Designing a minibinder against a DjlA N-terminal domain-containing protein

The target is a Bacteroidota protein annotated as containing a co-chaperone DjlA N-terminal domain; the sequence may cover just one domain.

Target: MYTNVVNNQDQALCHLFFHCCLEDNQFTEAEMDNLSGKLVTLGLQPKVHIKDELISYRSYKPSITSENEKAYLAWLIQLIRPVNELALYSYCVELCISDPTLDAREASFLSLLAEILDIRPDIAMIIEKLMAQRKTVELQKVF

Starting binder: MLSEKEKKYYLRLLELLWALYQEDFREFIELAREAEDSGDGDDEERRRIMKAIRRAAMYMIITARIMAEVAKMLNQ

Predicted complex (target, then binder):
């Protein structure tokens, strides 16, 4: 059960980011490096072993369903205690989207996360628009 | 017309966008210095650096446009 596994701020942040990568339960070396960099920027302590935390996340991820996902995310957010929920949300949106077009699953998850973070829908949409446009540049689909 | 509470929240959003713009600007400057330092070196590496510079510049443009949109909302 996730309440037995995730019980501090650093773990909760790490596991939230794992969960934001919804479609890819396997991380390439590049994806893991990118994730590690974001976590360090947010203040993850050096002694947190990200690979060990990924194993822990995978151990309980199958138990997260549409019926309990809201409670799960609320558990993570109360441990994180973000002082800047807009910044946290922006990182989550960046991790969540795989292409500039937000699919229904991604949109539903991000709407739920924004609700838990108490972010107004109009603000959430602006952040989503920004990250979708940045994703277009990242993939260089213009060329 | 925005309420005072709404204006405060849009100002917090503008602060986030500004921080993202500054990060992109730092990346742009760092890459420009890298390009200058590698000017007599590997053509493939230089092409990679120039692509990254253009990407950073595009991020700045996108972020600045959305900052302008938010600023318009604040001035209604």

The site spans target residues 83–90 and the helix and flanking loops from Arg120 to Phe143. The 76-residue binder meets it with two helices, so higher residue numbers always belong to the target. All structures and binding effects here come from calculation, with no experiment behind them. Each candidate is made from, and compared with, the best design so far, called the template.

1. With p.Glu6Lys and p.Leu13Ile in helix 1, predicted affinity is lower. Binder Glu6 forms a salt bridge with target Arg120; lysine puts a like charge there, despite pairing with Asp122. Isoleucine at 13 keeps target Ile123 and Ile127 but loses Ile126. Either change could be responsible.

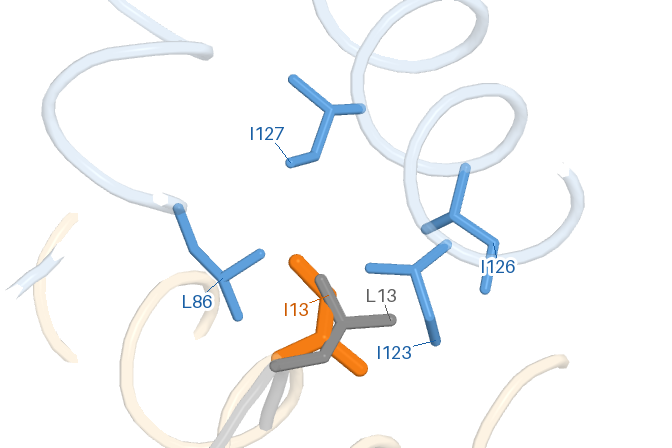
Swap p.Leu13Ile, old side chain gray and new orange, with target Leu86, Ile123, Ile126 and Ile127 in blue. Only one of the repeated predictions is pictured each time, with dashes for its possible hydrogen bonds; a bond that most other predictions lack is treated as absent in the text.

2. Swapping p.Leu20Val in helix 1 and p.Ile66Leu in helix 2 leaves predicted binding essentially unchanged. Position 20 only grazes the target either way, and Leu66 rests against target Lys129 and Leu130 as isoleucine does. The template stays.

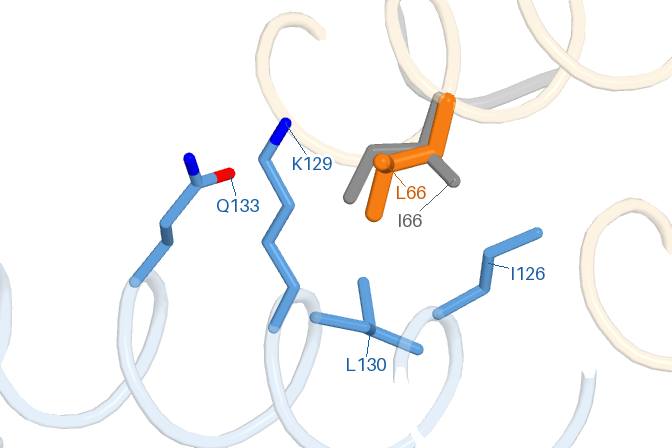
Swap p.Ile66Leu near target Lys129, Leu130 and Gln133.

3. The helix 2 pair p.Arg55Lys and p.Ile62Val is superior by the score. Lys55 keeps arginine's contact with target Val137, adds Glu138 and Gln140, and hydrogen-bonds to the Glu138 backbone. Val62 trades Gln133 for Arg134. Binder Leu17 and Thr63 also gain target Leu130, and Tyr59 gains Glu138, suggesting that the smaller side chains allow closer seating. Both swaps enter the template.

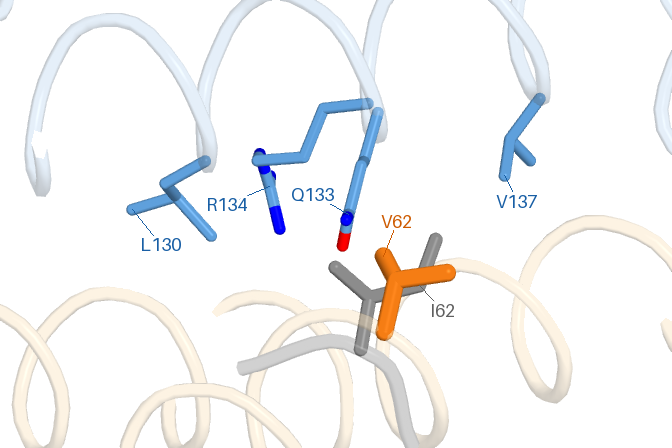
Swap p.Ile62Val near target Gln133, Arg134 and Val137.

4. Predicted affinity holds about level with p.Glu6Asp and p.Arg54Glu. The shorter acid at 6 preserves the salt bridge to target Arg120. Glu54, in helix 2, gives up target Phe143, while binder Lys51 picks up Val142, perhaps compensating. Neither swap is kept.

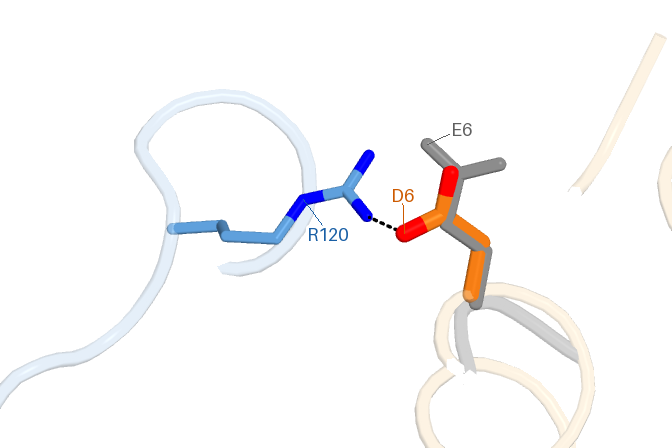
Swap p.Glu6Asp beside target Arg120.

5. Together, p.Tyr9Leu and p.Val70Ala score about the same as the template, which stays. Leucine at 9 retains target Arg120 but drops the hydrogen bond to Glu85 and the packing with Leu86 and Ile123. Ala70 loses a faint touch on Ile126. These contacts appear dispensable.

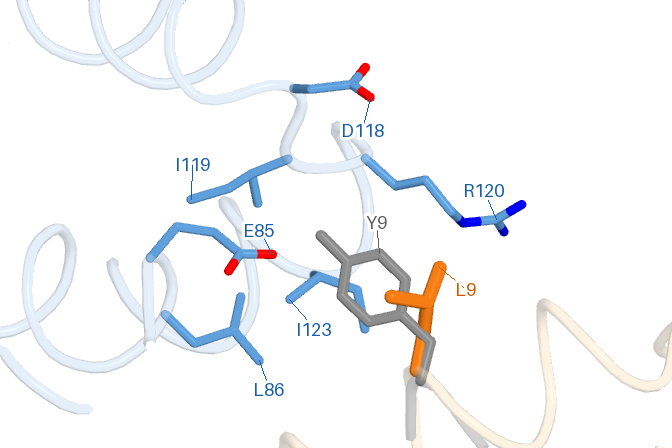
Swap p.Tyr9Leu near target Glu85, Leu86, Arg120 and Ile123.

6. For p.Arg12Asn with p.Glu69Asp, predicted binding is sharply reduced. Each helix loses a salt bridge: binder Arg12 to target Glu85, and binder Glu69 to target Lys129. Asparagine is short and neutral, while aspartate keeps its charge but apparently lacks the reach. Some helix 2 packing disappears too.

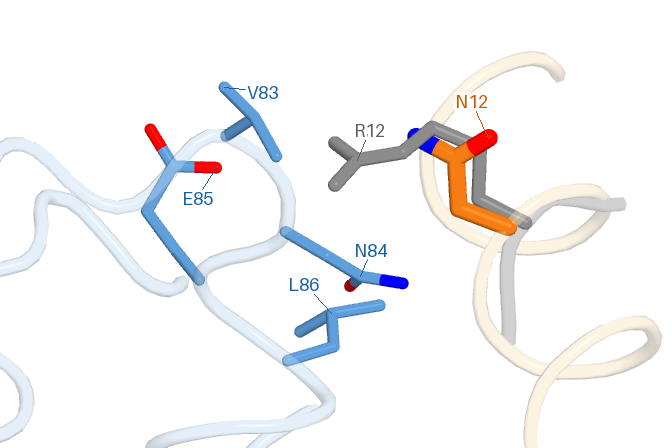
Swap p.Arg12Asn near target Glu85 and Leu86.

7. Combining p.Leu20Ala and p.Asp24Gly is expected to hurt badly. The complex can no longer be modelled reliably, so the new contacts are unknown. In the template, Leu20 brushes target Leu130 and Met131, and Asp24 pairs with Arg134. Losing that charge pair is a plausible cause, as is glycine loosening helix 1.

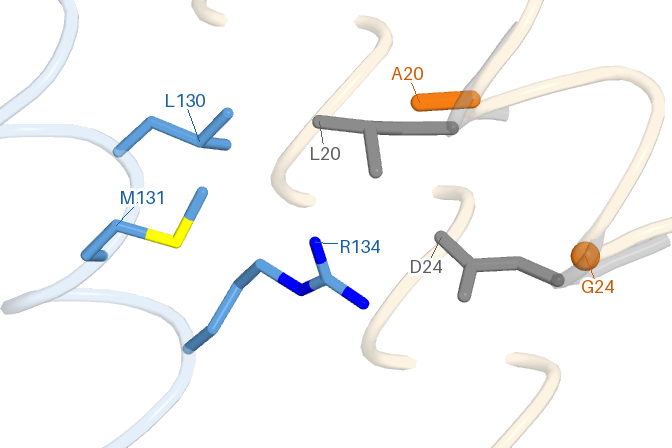
Swaps p.Leu20Ala and p.Asp24Gly with target Leu130, Met131 and Arg134.

8. The candidate carrying p.Leu13Arg and p.Lys51Met is far inferior by the score, with no dependable binding arrangement. Arginine brings charge to a position that faces target Ile123, Ile126 and Ile127, probably a costly burial. Methionine also cannot reproduce Lys51's hydrogen bond to target Gln140.

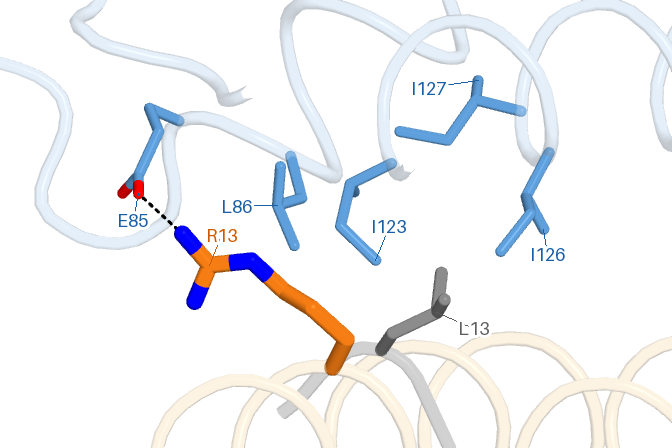
Swap p.Leu13Arg with target Ile123, Ile126 and Ile127.

9. With p.Lys7Arg and p.Tyr59Leu, predicted binding barely moves. Neither residue at binder position 7 engages the target consistently. Leu59, in helix 2, still lies against target Arg134 and Val137 but loses Glu138, so an aromatic ring seems optional here. The template is retained.

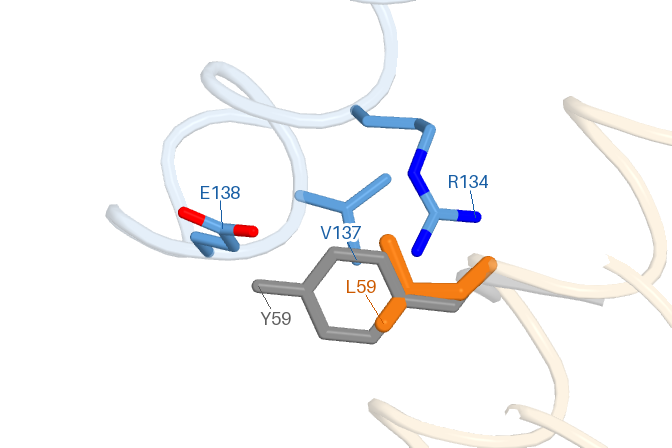
Swap p.Tyr59Leu near target Arg134, Val137 and Glu138.

10. Pairing p.Val62Gly with p.Glu69Asp gives lower predicted affinity. Glycine removes the packing against target Arg134 and Val137 and may weaken helix 2. Asp69 again fails to bridge to target Lys129. Both candidates carrying Asp69 fall back, though neither tests it alone.

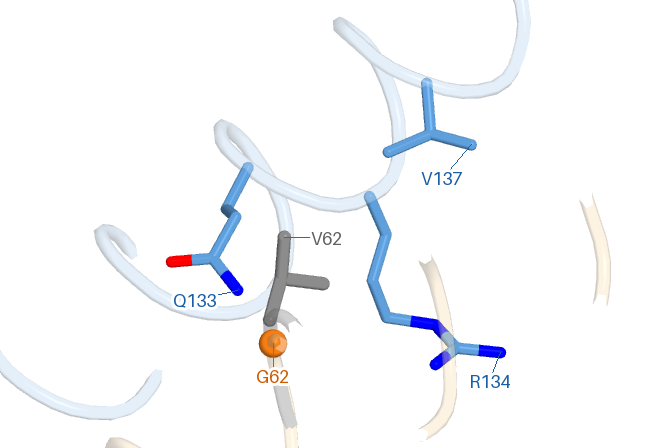
Swap p.Val62Gly near target Gln133, Arg134 and Val137.

11. Predicted binding is greatly reduced by p.Leu20Asn plus p.Thr63Lys, and the binder's placement becomes uncertain. Thr63 sits against target Leu130 and hydrogen-bonds to Arg134, where lysine would plausibly bring crowding and repulsion. Asn20 also puts a polar group near the greasy Leu130 and Met131.

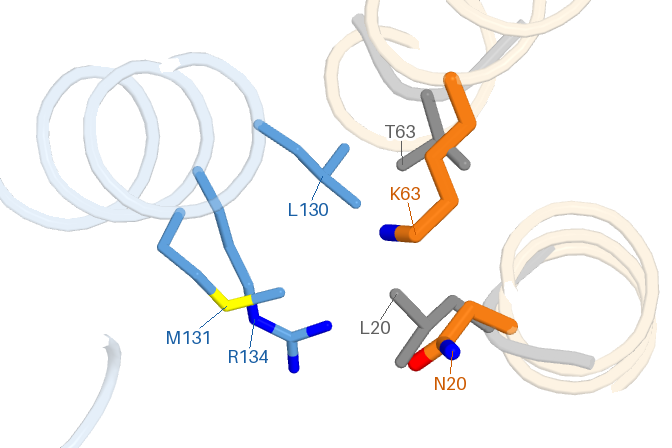
Swaps p.Thr63Lys and p.Leu20Asn with target Leu130, Met131 and Arg134.

12. The swaps p.Glu6Trp and p.Arg12Met are expected to hurt. Trp6 still leans on target Arg120, and Met12 skims Asn84, Glu85 and Leu86, but both salt bridges are gone. Nonpolar bulk seems a poor substitute for matched charges.

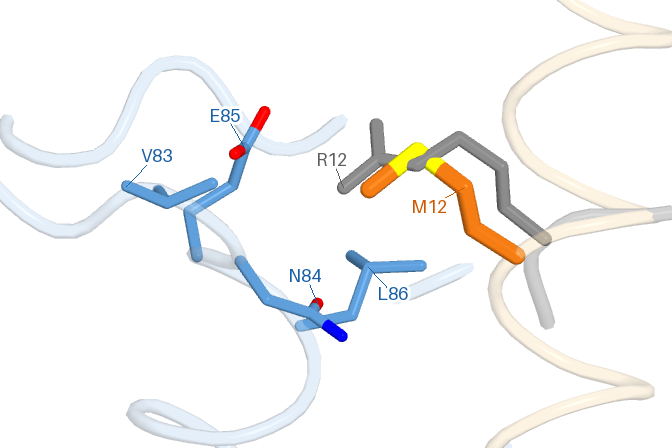
Swap p.Arg12Met near target Asn84, Glu85 and Leu86.

13. With p.Leu16Phe and p.Arg54Ile, predicted binding is improved. The larger Phe16, in helix 1, keeps target Leu86 and Ala87 and reaches Ser90. Ile54 adds target Val142 to Phe143, a good nonpolar match. Binder Tyr10 gains packing with Asp122 and Ile126, and Arg12 hydrogen-bonds to the Val83 backbone, although Tyr9 and Arg12 lose some packing. The credit cannot be divided, and both swaps join the template.

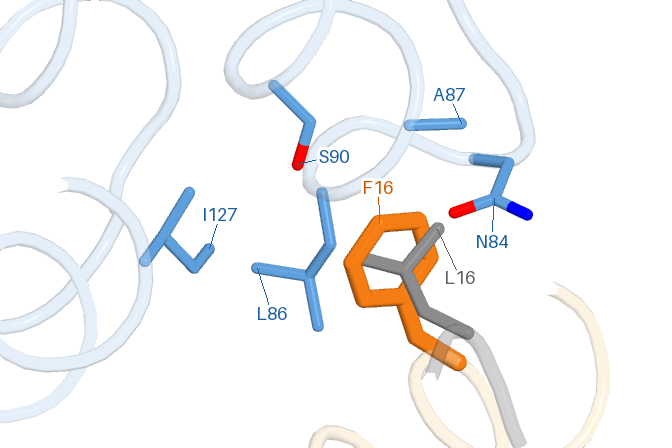
Swap p.Leu16Phe near target Leu86, Ala87 and Ser90.

14. A candidate with p.Met50Ile and p.Tyr59Lys is inferior by the score. Ile50 loses a marginal contact with target Phe143. Lys59 gains a salt bridge to Glu138 but sits close to the positive Arg134. Since leucine was tolerated at 59, repulsion is a reasonable suspect, though binder Tyr10 and Arg12 also lose their recent gains.

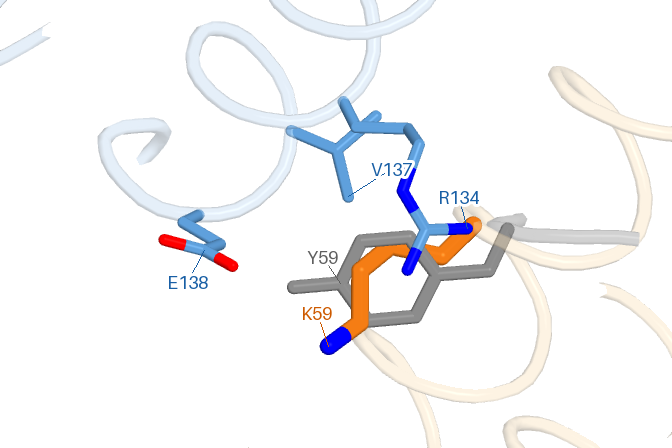
Swap p.Tyr59Lys near target Arg134, Val137 and Glu138.

15. Predicted affinity is much lower with p.Tyr10Ala and p.Arg47Tyr. Alanine forfeits Tyr10's hydrogen bond to target Asp122 and its packing with Asp122, Ile123 and Ile126. Tyr47, in helix 2, meets target Phe143 as arginine does. That points toward position 10, although binder Phe16 and Lys51 lose contacts too.

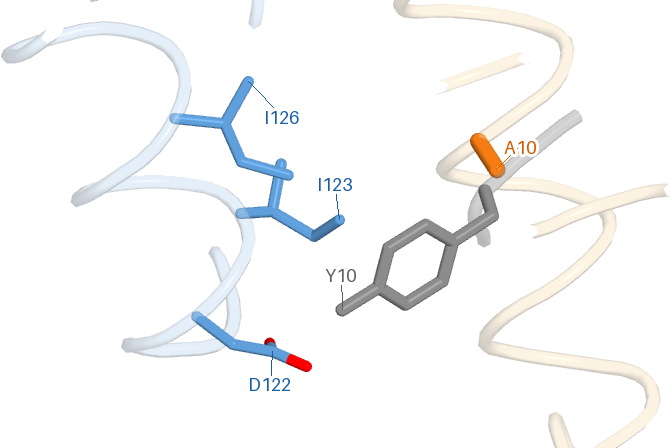
Swap p.Tyr10Ala near target Asp122, Ile123 and Ile126.

16. Introducing p.Glu6Gln and p.Leu13Met is expected to hurt considerably. Neutral Gln6 touches target Arg120 without a salt bridge, and Met13 misses Ile126. These losses echo the first candidate, but the contacts do not explain why the drop is so large.

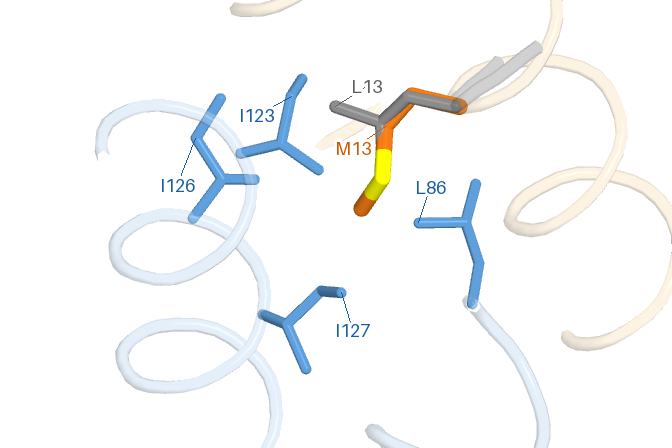
Swap p.Leu13Met near target Ile123, Ile126 and Ile127.

The best design is candidate 13, carrying p.Leu16Phe, p.Arg54Ile, p.Arg55Lys and p.Ile62Val. It is predicted to bind better than the starting binder, with a confidently modelled interface.

Final binder: MLSEKEKKYYLRLLEFLWALYQEDFREFIELAREAEDSGDGDDEERRRIMKAIIKAAMYMIVTARIMAEVAKMLNQ

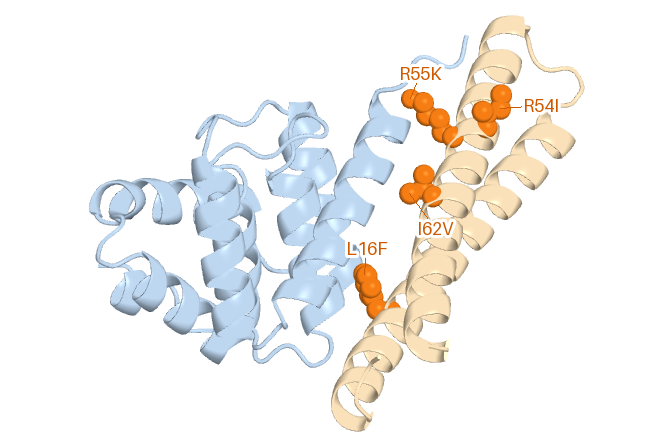
The final complex, target pale blue and binder pale orange, with side chains that differ from the start as orange spheres.

Because every swap came paired, preferences at single positions are inferences. The predictions favor a nonpolar core: binder Tyr10 and Leu13 against the target's Ile123, Ile126 and Ile127 patch, Phe16 over Leu86 and Ala87, and Ile54 against Val142 and Phe143. Along helix 2 they favor Lys55 bonding to the target backbone, a compact Val62, Thr63 bonding to Arg134, and uncharged bulk at 59 and 66.

Around that core, they favor complementary charges: an acid at binder position 6 for target Arg120, Arg12 for Glu85, Asp24 for Arg134, and the longer glutamate at 69 for Lys129. Binder positions 7, 9 and 70 look forgiving. The changes to avoid are breaking those charge pairs, adding positive charge near target Arg120 or Arg134, replacing Leu13, stripping the side chain from 10 or 62, and making position 20 tiny or polar.